The binder covers one helix and the neighbouring beta strand of CopZ, a copper chaperone from Gammaproteobacteria. The helix offers a mix of greasy and charged side chains, while the strand offers polar groups and backbone for hydrogen bonding.

Target sequence: MSSLQFNVQQMTCNNCVKHVTEALMAVAGVTDVQVSLEDSKVTVAGSADSAALISALDAAGYPAAAAGAHAGHTTCCGGCS

Starting antibody Fv: VH: QVQLVQSGAEVKKPGSSVKVSCKASGGSFGGSKVSWVRQAPGQGLEWMGWINPVLGLINYAQKFQGRVIITADESSNTAYMELNSLKSEDTAVYYCAKHELILERGIGYTAVYVMDIWGQGTMVTVSS VL: DIVLTQTPLSLPVSLGDQASISCRSSQSLVNSSGNNLLHWYLQKPGQSPKLLIYKASDRFSGVPDRFSGSGSGTDFTLKISRVEAEDLGVYFCSQGLDNSVYTFGAGTKLELK

A model of the two together, with the target as the first chain:
């Protein structure tokens, strides 16, 4: 399975990286986590759902959103806003 | 530093059950997995399963599925392993081990979990 | 399940010898980050296992530099450059590649001739 990438807020130090990693690795189906503190991004390998990962990060105090993708289906009506 | 202190040795009859405790002292389990690993006399290490006490998530090795029950009491910092329908081949030392995250800086951060902190072991002898 | 095959199962040595222990995995232990998730433990007589090497080649804190690990993918080696009495015991390789199921090799007993 491919990986998912997220922009993660509030991640400012090594201890934050540890907490983010622990929160993500606890989600069923997660096999690996890579964290870029400089880019405020995480990459998650495995089969876990994006929503479950965002929820785990949020519960741990690290609001997150899918990286590099606009949720295209949220505007699936061809330019409605 | 966290230490894992296990309950004392037990002698059991075939067909009975055993429940071994593993208490975190000088700290807590945190959000870490706690594994149970056994070692029959003169044999190697055999992973039985783990629990994440904070999240209540559990996974069992397939060999023990249906016979092992792993639980935790977060308020007392104690994990438990119960093995049912004991047989003589279940005679072993049973260890609990806390997983530890090792963070390493490279291109970004990468993380490796290892079983770093082990309890002293609990001898369970199954004999008629 | 990933099977780890250790050779030899028993390794008689004299103090001061170099020792070499092999661990072969039934499938690659490289994770998505490119790390080899193969770890080595030592269990001294009467003691719980203790971590020696993680990620195939990284020494854990306090482990003497006479211990070295190498290898990648499916084939891994632990070497002891000069065996000391405190090194005697059983060495296990271990893996947890999927963060869910964990396995150990059968162990290699390092013992005096």
């Amino acid at each position: 399975m491919s990986s998912l990438q997220f922009n993660v807020q509030q991640m400012t130090c090594n201890n934050c990286v540890k907490h983010v990693t622990e929160a993500l690795m606890a989600v069923a189906g997660v096999t690996d986590v890579q964290v870029s503190l400089e880019d405020s991004k995480v990459t998650v390998a495995g089969s876990a759902d994006s929503a479950a990962l965002i929820s785990a990060l949020d519960a741990a105090g690290y609001p997150a959103a899918a990286a590099g993708a606009h949720a295209g289906h949220t505007t699936c009506c061809g330019g409605c806003s | 530093q966290v230490q894992l202190v296990q309950s004392g040795a037990e002698v059991k009859k075939p067909g009975s059950s055993v429940k071994v405790s593993c208490k975190a002292s000088g700290g807590s389990f945190g959000g870490s997995k706690v594994s149970w690993v056994r070692q029959a006399p003169g044999q190697g290490l055999e992973w039985m399963g783990w629990i994440n006490p904070v999240l209540g998530l559990i996974n069992y090795a397939q060999k023990f599925q249906g016979r092992v029950i792993i639980t935790a009491d977060e308020s007392s910092n104690t994990a438990y392993m119960e093995l049912n329908s004991l047989k003589s081949e279940d005679t072993a030392v049973y260890y609990c081990a806390k997983h530890e995250l090792i963070l390493e800086r490279g291109i970004g951060y990468t993380a490796v979990y290892v079983m770093d902190i082990w309890g002293q072991g609990t001898m369970v002898t199954v004999s008629s | 399940d990933i099977v780890l095959t250790q050779t030899p199962l028993s390794l008689p040595v004299s103090l001061g010898d170099q020792a070499s222990i092999s661990c072969r995995s039934s499938q690659s232990l490289v994770n998505s980050s490119g790390n080899n998730l193969l770890h080595w433990y030592l269990q001294k007589p009467g003691q719980s296992p203790k971590l020696l090497i993680y990620k195939a080649s990284d020494r854990f804190s306090g482990v003497p530099d006479r211990f070295s690990g190498s290898g990648s993918g499916t084939d891994f080696t632990l070497k002891i450059s000069r065996v000391e009495a405190e090194d005697l015991g059983v060495y296990f390789c271990s893996q947890g590649l999927d963060n869910s199921v964990y396995t150990f090799g059968a162990g290699t007993k390092l013992e005096l001739k």

Binder residues carry H: for the heavy chain or L: for the light chain, each numbered sequentially, and residues without a prefix are the target's. Every structure and every change in binding here comes from computation, not experiment. Each design is compared with the parent, the best design up to that point.

Problem: How does L:Ser33His/L:Asn99Ile look for binding?

Solution: Very poor, with predicted binding falling sharply. In the parent, L:Ser33 in CDR-L1 hydrogen bonds to Asp32 through both side chain and backbone, and L:Asn99 in CDR-L3 bonds to the backbone of Met25 and Val30. Histidine may crowd the first site, and isoleucine's side chain cannot hydrogen bond at the second. The variant has no reliable pose, and neither mutation can be singled out.

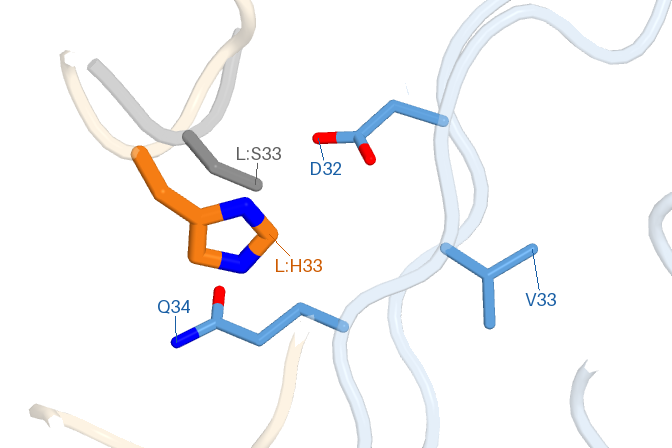
L:Ser33His near Asp32, Val33 and Gln34, with the old side chain gray, the new one orange and target residues blue. Each close-up shows one of several predicted models, with close polar atoms joined by dashes; the text goes by what most predictions agree on, which may be fewer bonds.

Problem: Frankly, is H:Leu55Met/H:Tyr109Asn good or bad news?

Solution: Bad news, as predicted binding suffers. H:Leu55 in CDR-H2 rests against Ala26, while H:Tyr109 in CDR-H3 hydrogen bonds to Asn14 and lies against Asn14, Val17 and Val35. The variant cannot be placed with confidence. Methionine resembles leucine, so the lost ring is the likelier cause, though the pair does not prove it.

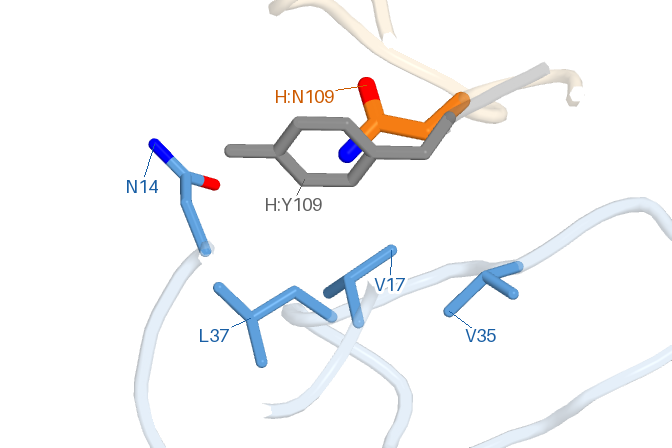
H:Tyr109Asn with Asn14, Val17, Val35 and Leu37.

Problem: Does H:Ser32His/H:Lys33Ile weaken or strengthen the grip on the target?

Solution: It weakens the predicted grip. Neither CDR-H1 residue touches the target consistently in the parent, and the variant's pose is uncertain, so contacts do not explain the loss. The pair might disturb the shape of the binding loops.

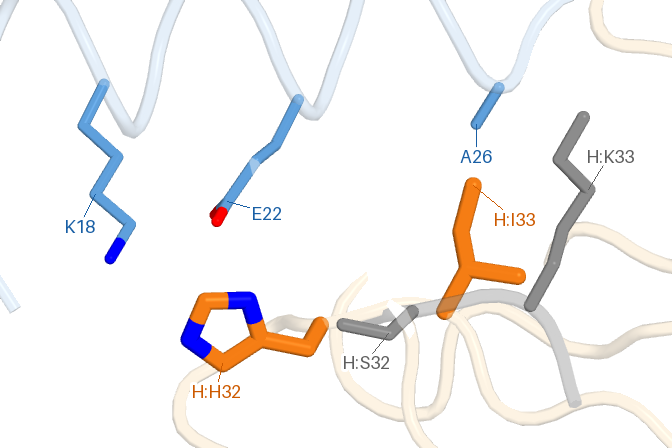
H:Ser32His/H:Lys33Ile with Lys18, Glu22 and Ala26.

Problem: What does H:Leu55Arg/H:Leu57Phe do for binding?

Solution: Predicted binding improves, and this design becomes the parent. In CDR-H2, H:Leu57 only grazes Ala26, whereas phenylalanine settles against it, and H:Arg55 keeps leucine's contact with that same alanine. A broad ring plausibly covers the small methyl group better, although this design cannot divide the credit. The gain comes despite H:Tyr109 losing its packing against Asn14.

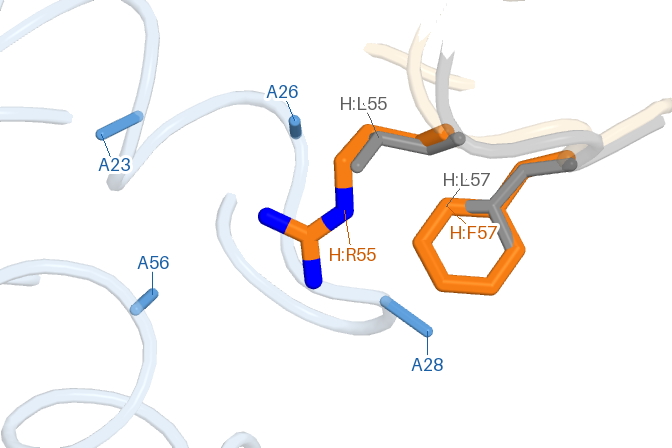
H:Leu55Arg/H:Leu57Phe with Ala23, Ala26, Ala28 and Ala56.

Problem: Is H:Gly108Thr welcome or unwelcome news?

Solution: Welcome, since computed binding rises, and the mutation is carried forward. Glycine at this CDR-H3 position merely brushes Val35, while threonine gives it a side chain that leans on Ser36 in the strand. Replacing a flexible glycine may also steady the loop.

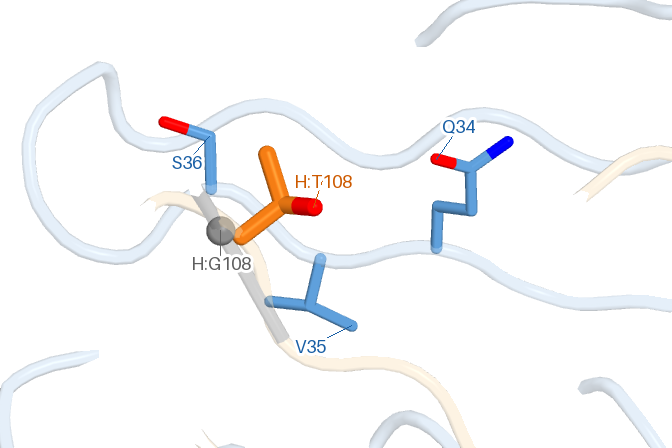
H:Gly108Thr with Gln34, Val35 and Ser36.

Problem: Would H:Arg55Leu loosen or tighten the hold?

Solution: Neither, as the predicted hold is essentially unchanged and the parent stays. The restored leucine makes only faint contact with Ala26, where arginine sits snugly. Since undoing this mutation costs so little, H:Phe57 probably accounts for the earlier CDR-H2 gain.

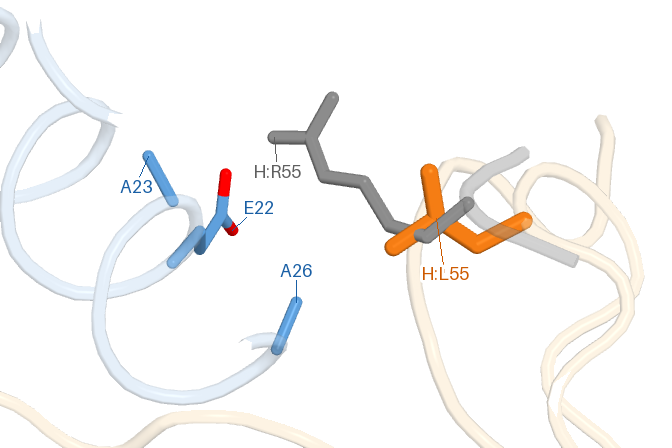
H:Arg55Leu with Glu22, Ala23 and Ala26.

Problem: How does L:Ser33Asp fare?

Solution: Very badly, with a large drop in predicted binding. Serine bonds to Asp32 and nestles against Gln34, whereas the variant finds no dependable pose. Aspartate cannot readily donate a side-chain hydrogen bond, and it would put one negative charge beside another.

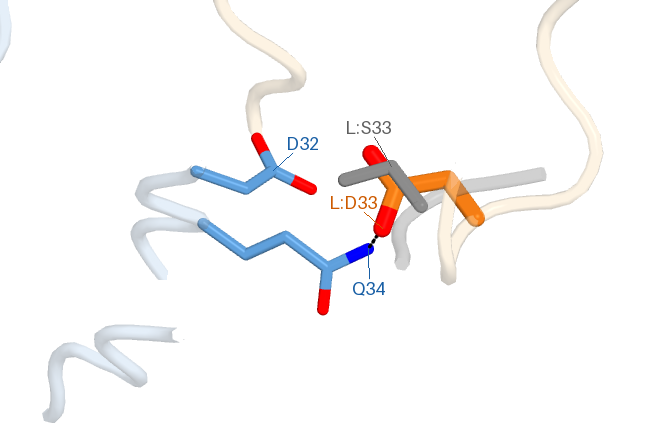
L:Ser33Asp with Asp32 and Gln34.

Problem: What is the news on H:Arg55Gln?

Solution: It is neutral, with predicted binding about level, so arginine remains. Glutamine lies against Ala26 just as arginine does. With charged, polar and greasy residues all performing alike, this position seems to have no need of a positive charge.

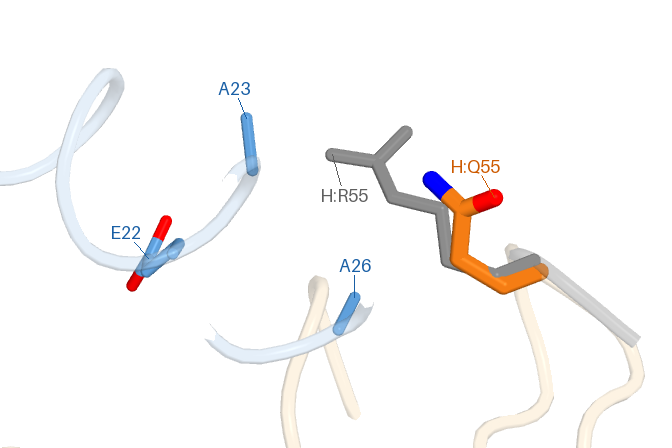
H:Arg55Gln with Glu22, Ala23 and Ala26.

Problem: Does H:Tyr109Met strengthen or weaken the grip?

Solution: It greatly weakens the modelled grip. Methionine retains the packing that tyrosine makes in this parent on Val17 and Leu37, along with the backbone hydrogen bond to Val35. However, both the bond to Asn14 and the packing against it disappear, and H:Thr108 comes off Ser36. A thin, flexible chain apparently fills this site less well than a ring.

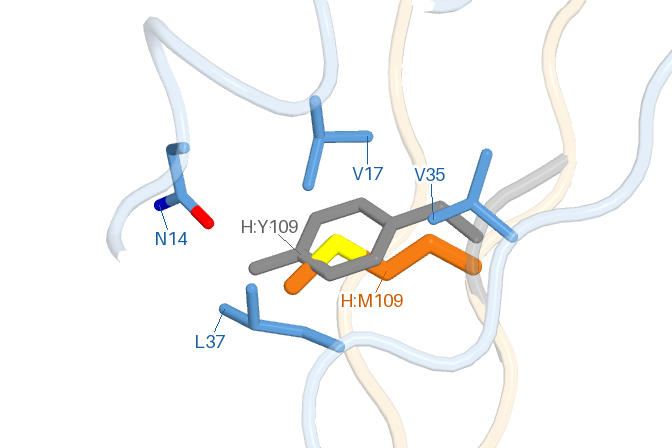
H:Tyr109Met with Asn14, Val17, Val35 and Leu37.

Problem: What is the outlook for L:Asp98Glu?

Solution: Poor, as predicted binding deteriorates. Both acids sit at the fringe of the interface in CDR-L3, just skimming Val30 and Thr31. The contacts offer no explanation for the cost of the extra methylene group.

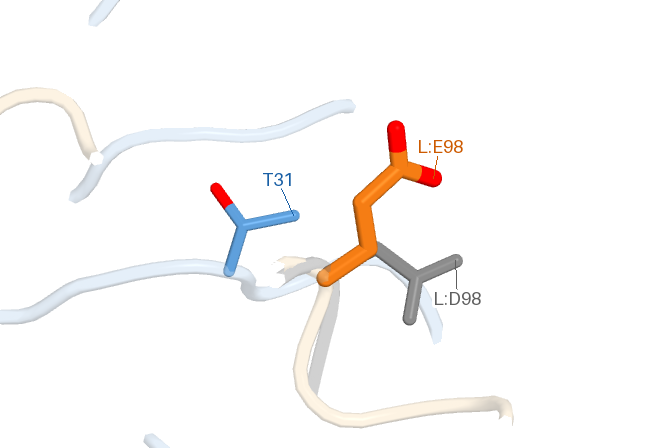
L:Asp98Glu with Thr31.

Problem: Honestly, is H:Tyr109Asn/L:Ser33Arg good news or bad?

Solution: Very bad, with far weaker binding expected and no trustworthy pose. The pair removes both the ring that covers Asn14, Val17 and Leu37 and the hydroxyl that bonds to Asp32. Arginine could in principle pair with Asp32, but may be too long for serine's place. Either mutation, or both, could be responsible.

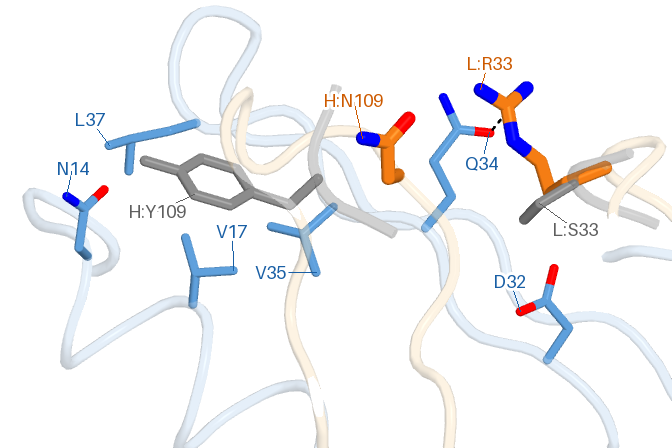
H:Tyr109Asn/L:Ser33Arg with Asn14, Val17, Asp32, Gln34, Val35 and Leu37.

Problem: Will H:Leu101Glu tighten or loosen the hold?

Solution: It loosens the predicted hold severely, leaving the pose unresolved. This CDR-H3 leucine lies on the helix, where its starting contacts are Lys18 and Thr21. Although the lysine might seem to invite an acid, glutamate probably sacrifices greasy packing and brings a charge close to Glu22.

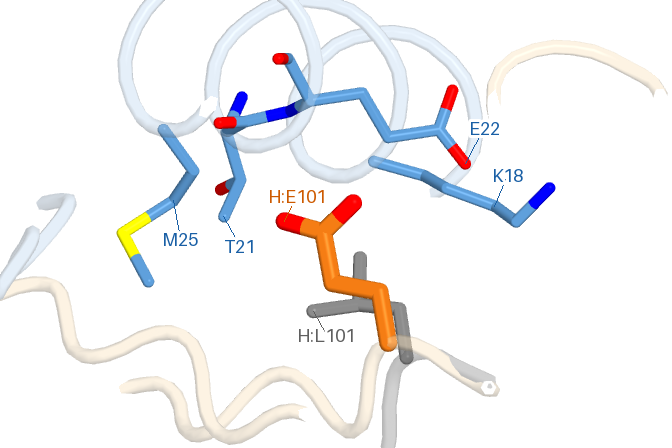
H:Leu101Glu laid onto the parent's pose, with Lys18, Thr21, Glu22 and Met25.

Problem: How does H:Tyr109Trp look for binding?

Solution: Promising, since predicted binding improves, and this is the new parent. Tryptophan packs against Asn14, Val17 and Val35 and keeps the backbone bond to Val35. It gives up tyrosine's hydrogen bond to Asn14 and contact with Leu37, and H:Thr108 again leaves Ser36. Methionine also lost that bond and the Ser36 contact yet did far worse, which suggests that broad aromatic coverage matters more than either.

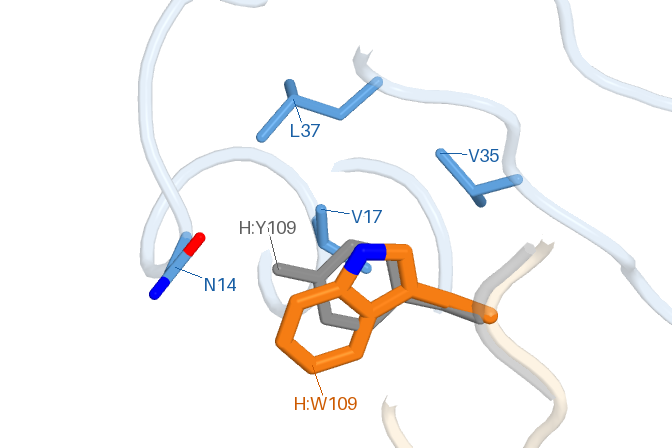
H:Tyr109Trp with Asn14, Val17, Val35 and Leu37.

Problem: Does L:Ser32Ala/L:Ser33Thr bring good or bad news?

Solution: Bad, as computed binding drops steeply. Alanine loses the hydrogen bond from L:Ser32 to Asp32 and only brushes Asp32 and Ala45. Threonine keeps a side-chain bond to Asp32 and the contact with Gln34, but the backbone bond goes. Elsewhere, H:Leu101 loses contact with Glu22, while H:Thr108 gains a bond to Gln34 and packing on Gln34 and Ser36. Those gains seem unable to offset the thinner network around Asp32, though the two mutations are not separated.

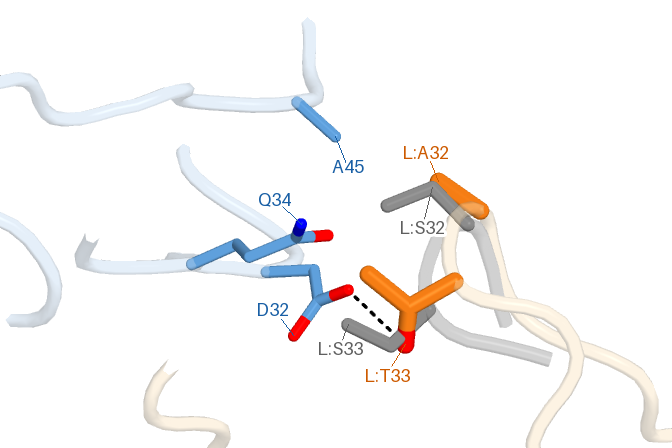
L:Ser32Ala/L:Ser33Thr with Asp32, Gln34 and Ala45.

Problem: Is the grip weaker or stronger with L:Ser33Glu?

Solution: It is predicted to be much weaker, and no convincing pose emerges to replace serine's contacts with Asp32 and Gln34. As with aspartate, charge repulsion and a lost hydroxyl are likely causes, and a longer reach brings no rescue.

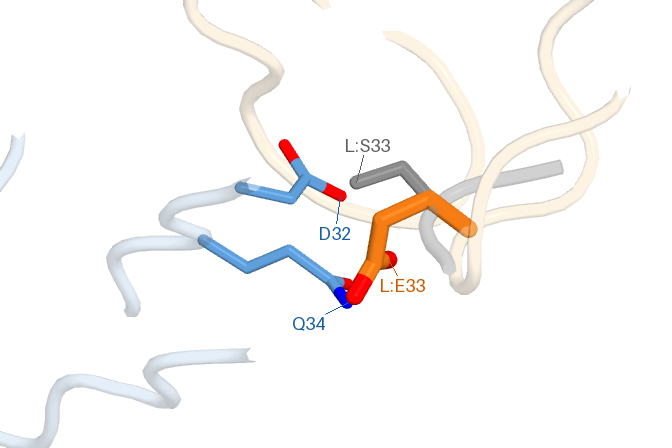
L:Ser33Glu laid onto the parent's pose, with Asp32 and Gln34.

Problem: What does H:Ile107Val mean for binding?

Solution: Little, as predicted binding hardly moves, and isoleucine is kept. This CDR-H3 residue only grazes Ser36, and the shorter valine has no lasting contact with the target. There seems to be little here to lose.

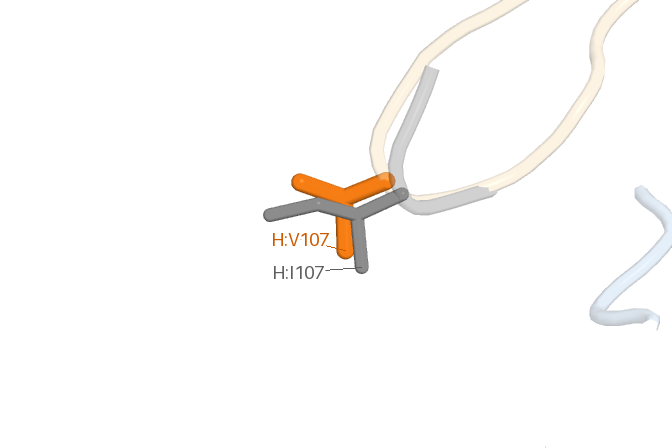
H:Ile107Val, with no target residue near enough to be drawn.

Problem: Is H:Arg105Leu/H:Tyr113Ile bad news or good?

Solution: Bad, because predicted binding declines. In CDR-H3, leucine packs against Asn14, which arginine scarcely reaches, and isoleucine keeps tyrosine's contact with Met25. However, H:Phe57 slips off Ala26. Removing the ring at H:113 may alter how the binder sits on the helix, but neither mutation is tested alone.

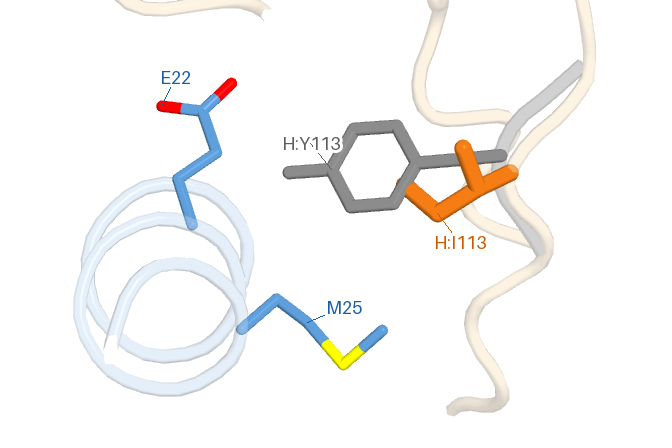
H:Tyr113Ile with Glu22 and Met25.

The best design overall carries H:Leu55Arg/H:Leu57Phe/H:Gly108Thr/H:Tyr109Trp. It has a confidently modelled interface and is predicted to bind far better than the starting antibody.

Final sequence: VH: QVQLVQSGAEVKKPGSSVKVSCKASGGSFGGSKVSWVRQAPGQGLEWMGWINPVRGFINYAQKFQGRVIITADESSNTAYMELNSLKSEDTAVYYCAKHELILERGITWTAVYVMDIWGQGTMVTVSS VL: DIVLTQTPLSLPVSLGDQASISCRSSQSLVNSSGNNLLHWYLQKPGQSPKLLIYKASDRFSGVPDRFSGSGSGTDFTLKISRVEAEDLGVYFCSQGLDNSVYTFGAGTKLELK

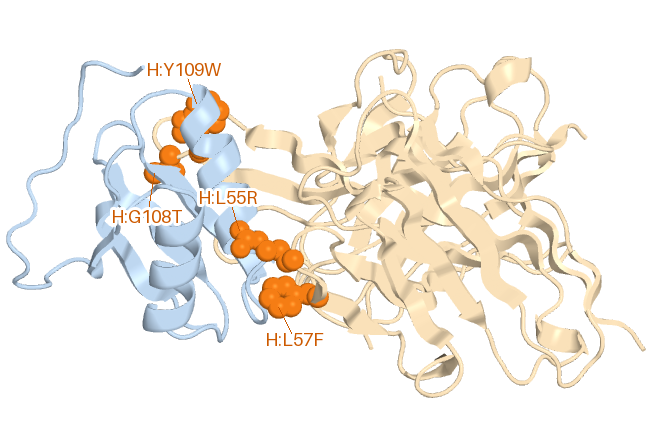
The final complex, with the target pale blue, the binder pale orange and side chains that differ from the start as orange spheres.

On this target, the predictions favor greasy and aromatic residues along the helix. H:109 prefers a large ring over Asn14, Val17 and Val35, with tryptophan ahead of tyrosine and methionine far behind. Leucines at H:101 and H:103 cover Val17, Lys18, Thr21 and Glu22 between them, H:Tyr113 meets Met25, and H:Phe57 covers Ala26. Threonine is favored over glycine at H:108, even though its Ser36 contact does not persist, while H:55 and H:107 tolerate the alternatives tried.

Along the strand, the predictions favor small hydrogen-bond donors. L:Asn31, L:Ser32 and L:Ser33 surround Asp32, and L:Asn99 bonds to the backbone of Met25 and Val30. They argue against acids at L:33 or H:101, giving up the ring at H:109, lengthening L:Asp98, and disturbing the serines at Asp32, since every design that replaces L:Ser33, alone or in a pair, is predicted to bind far worse.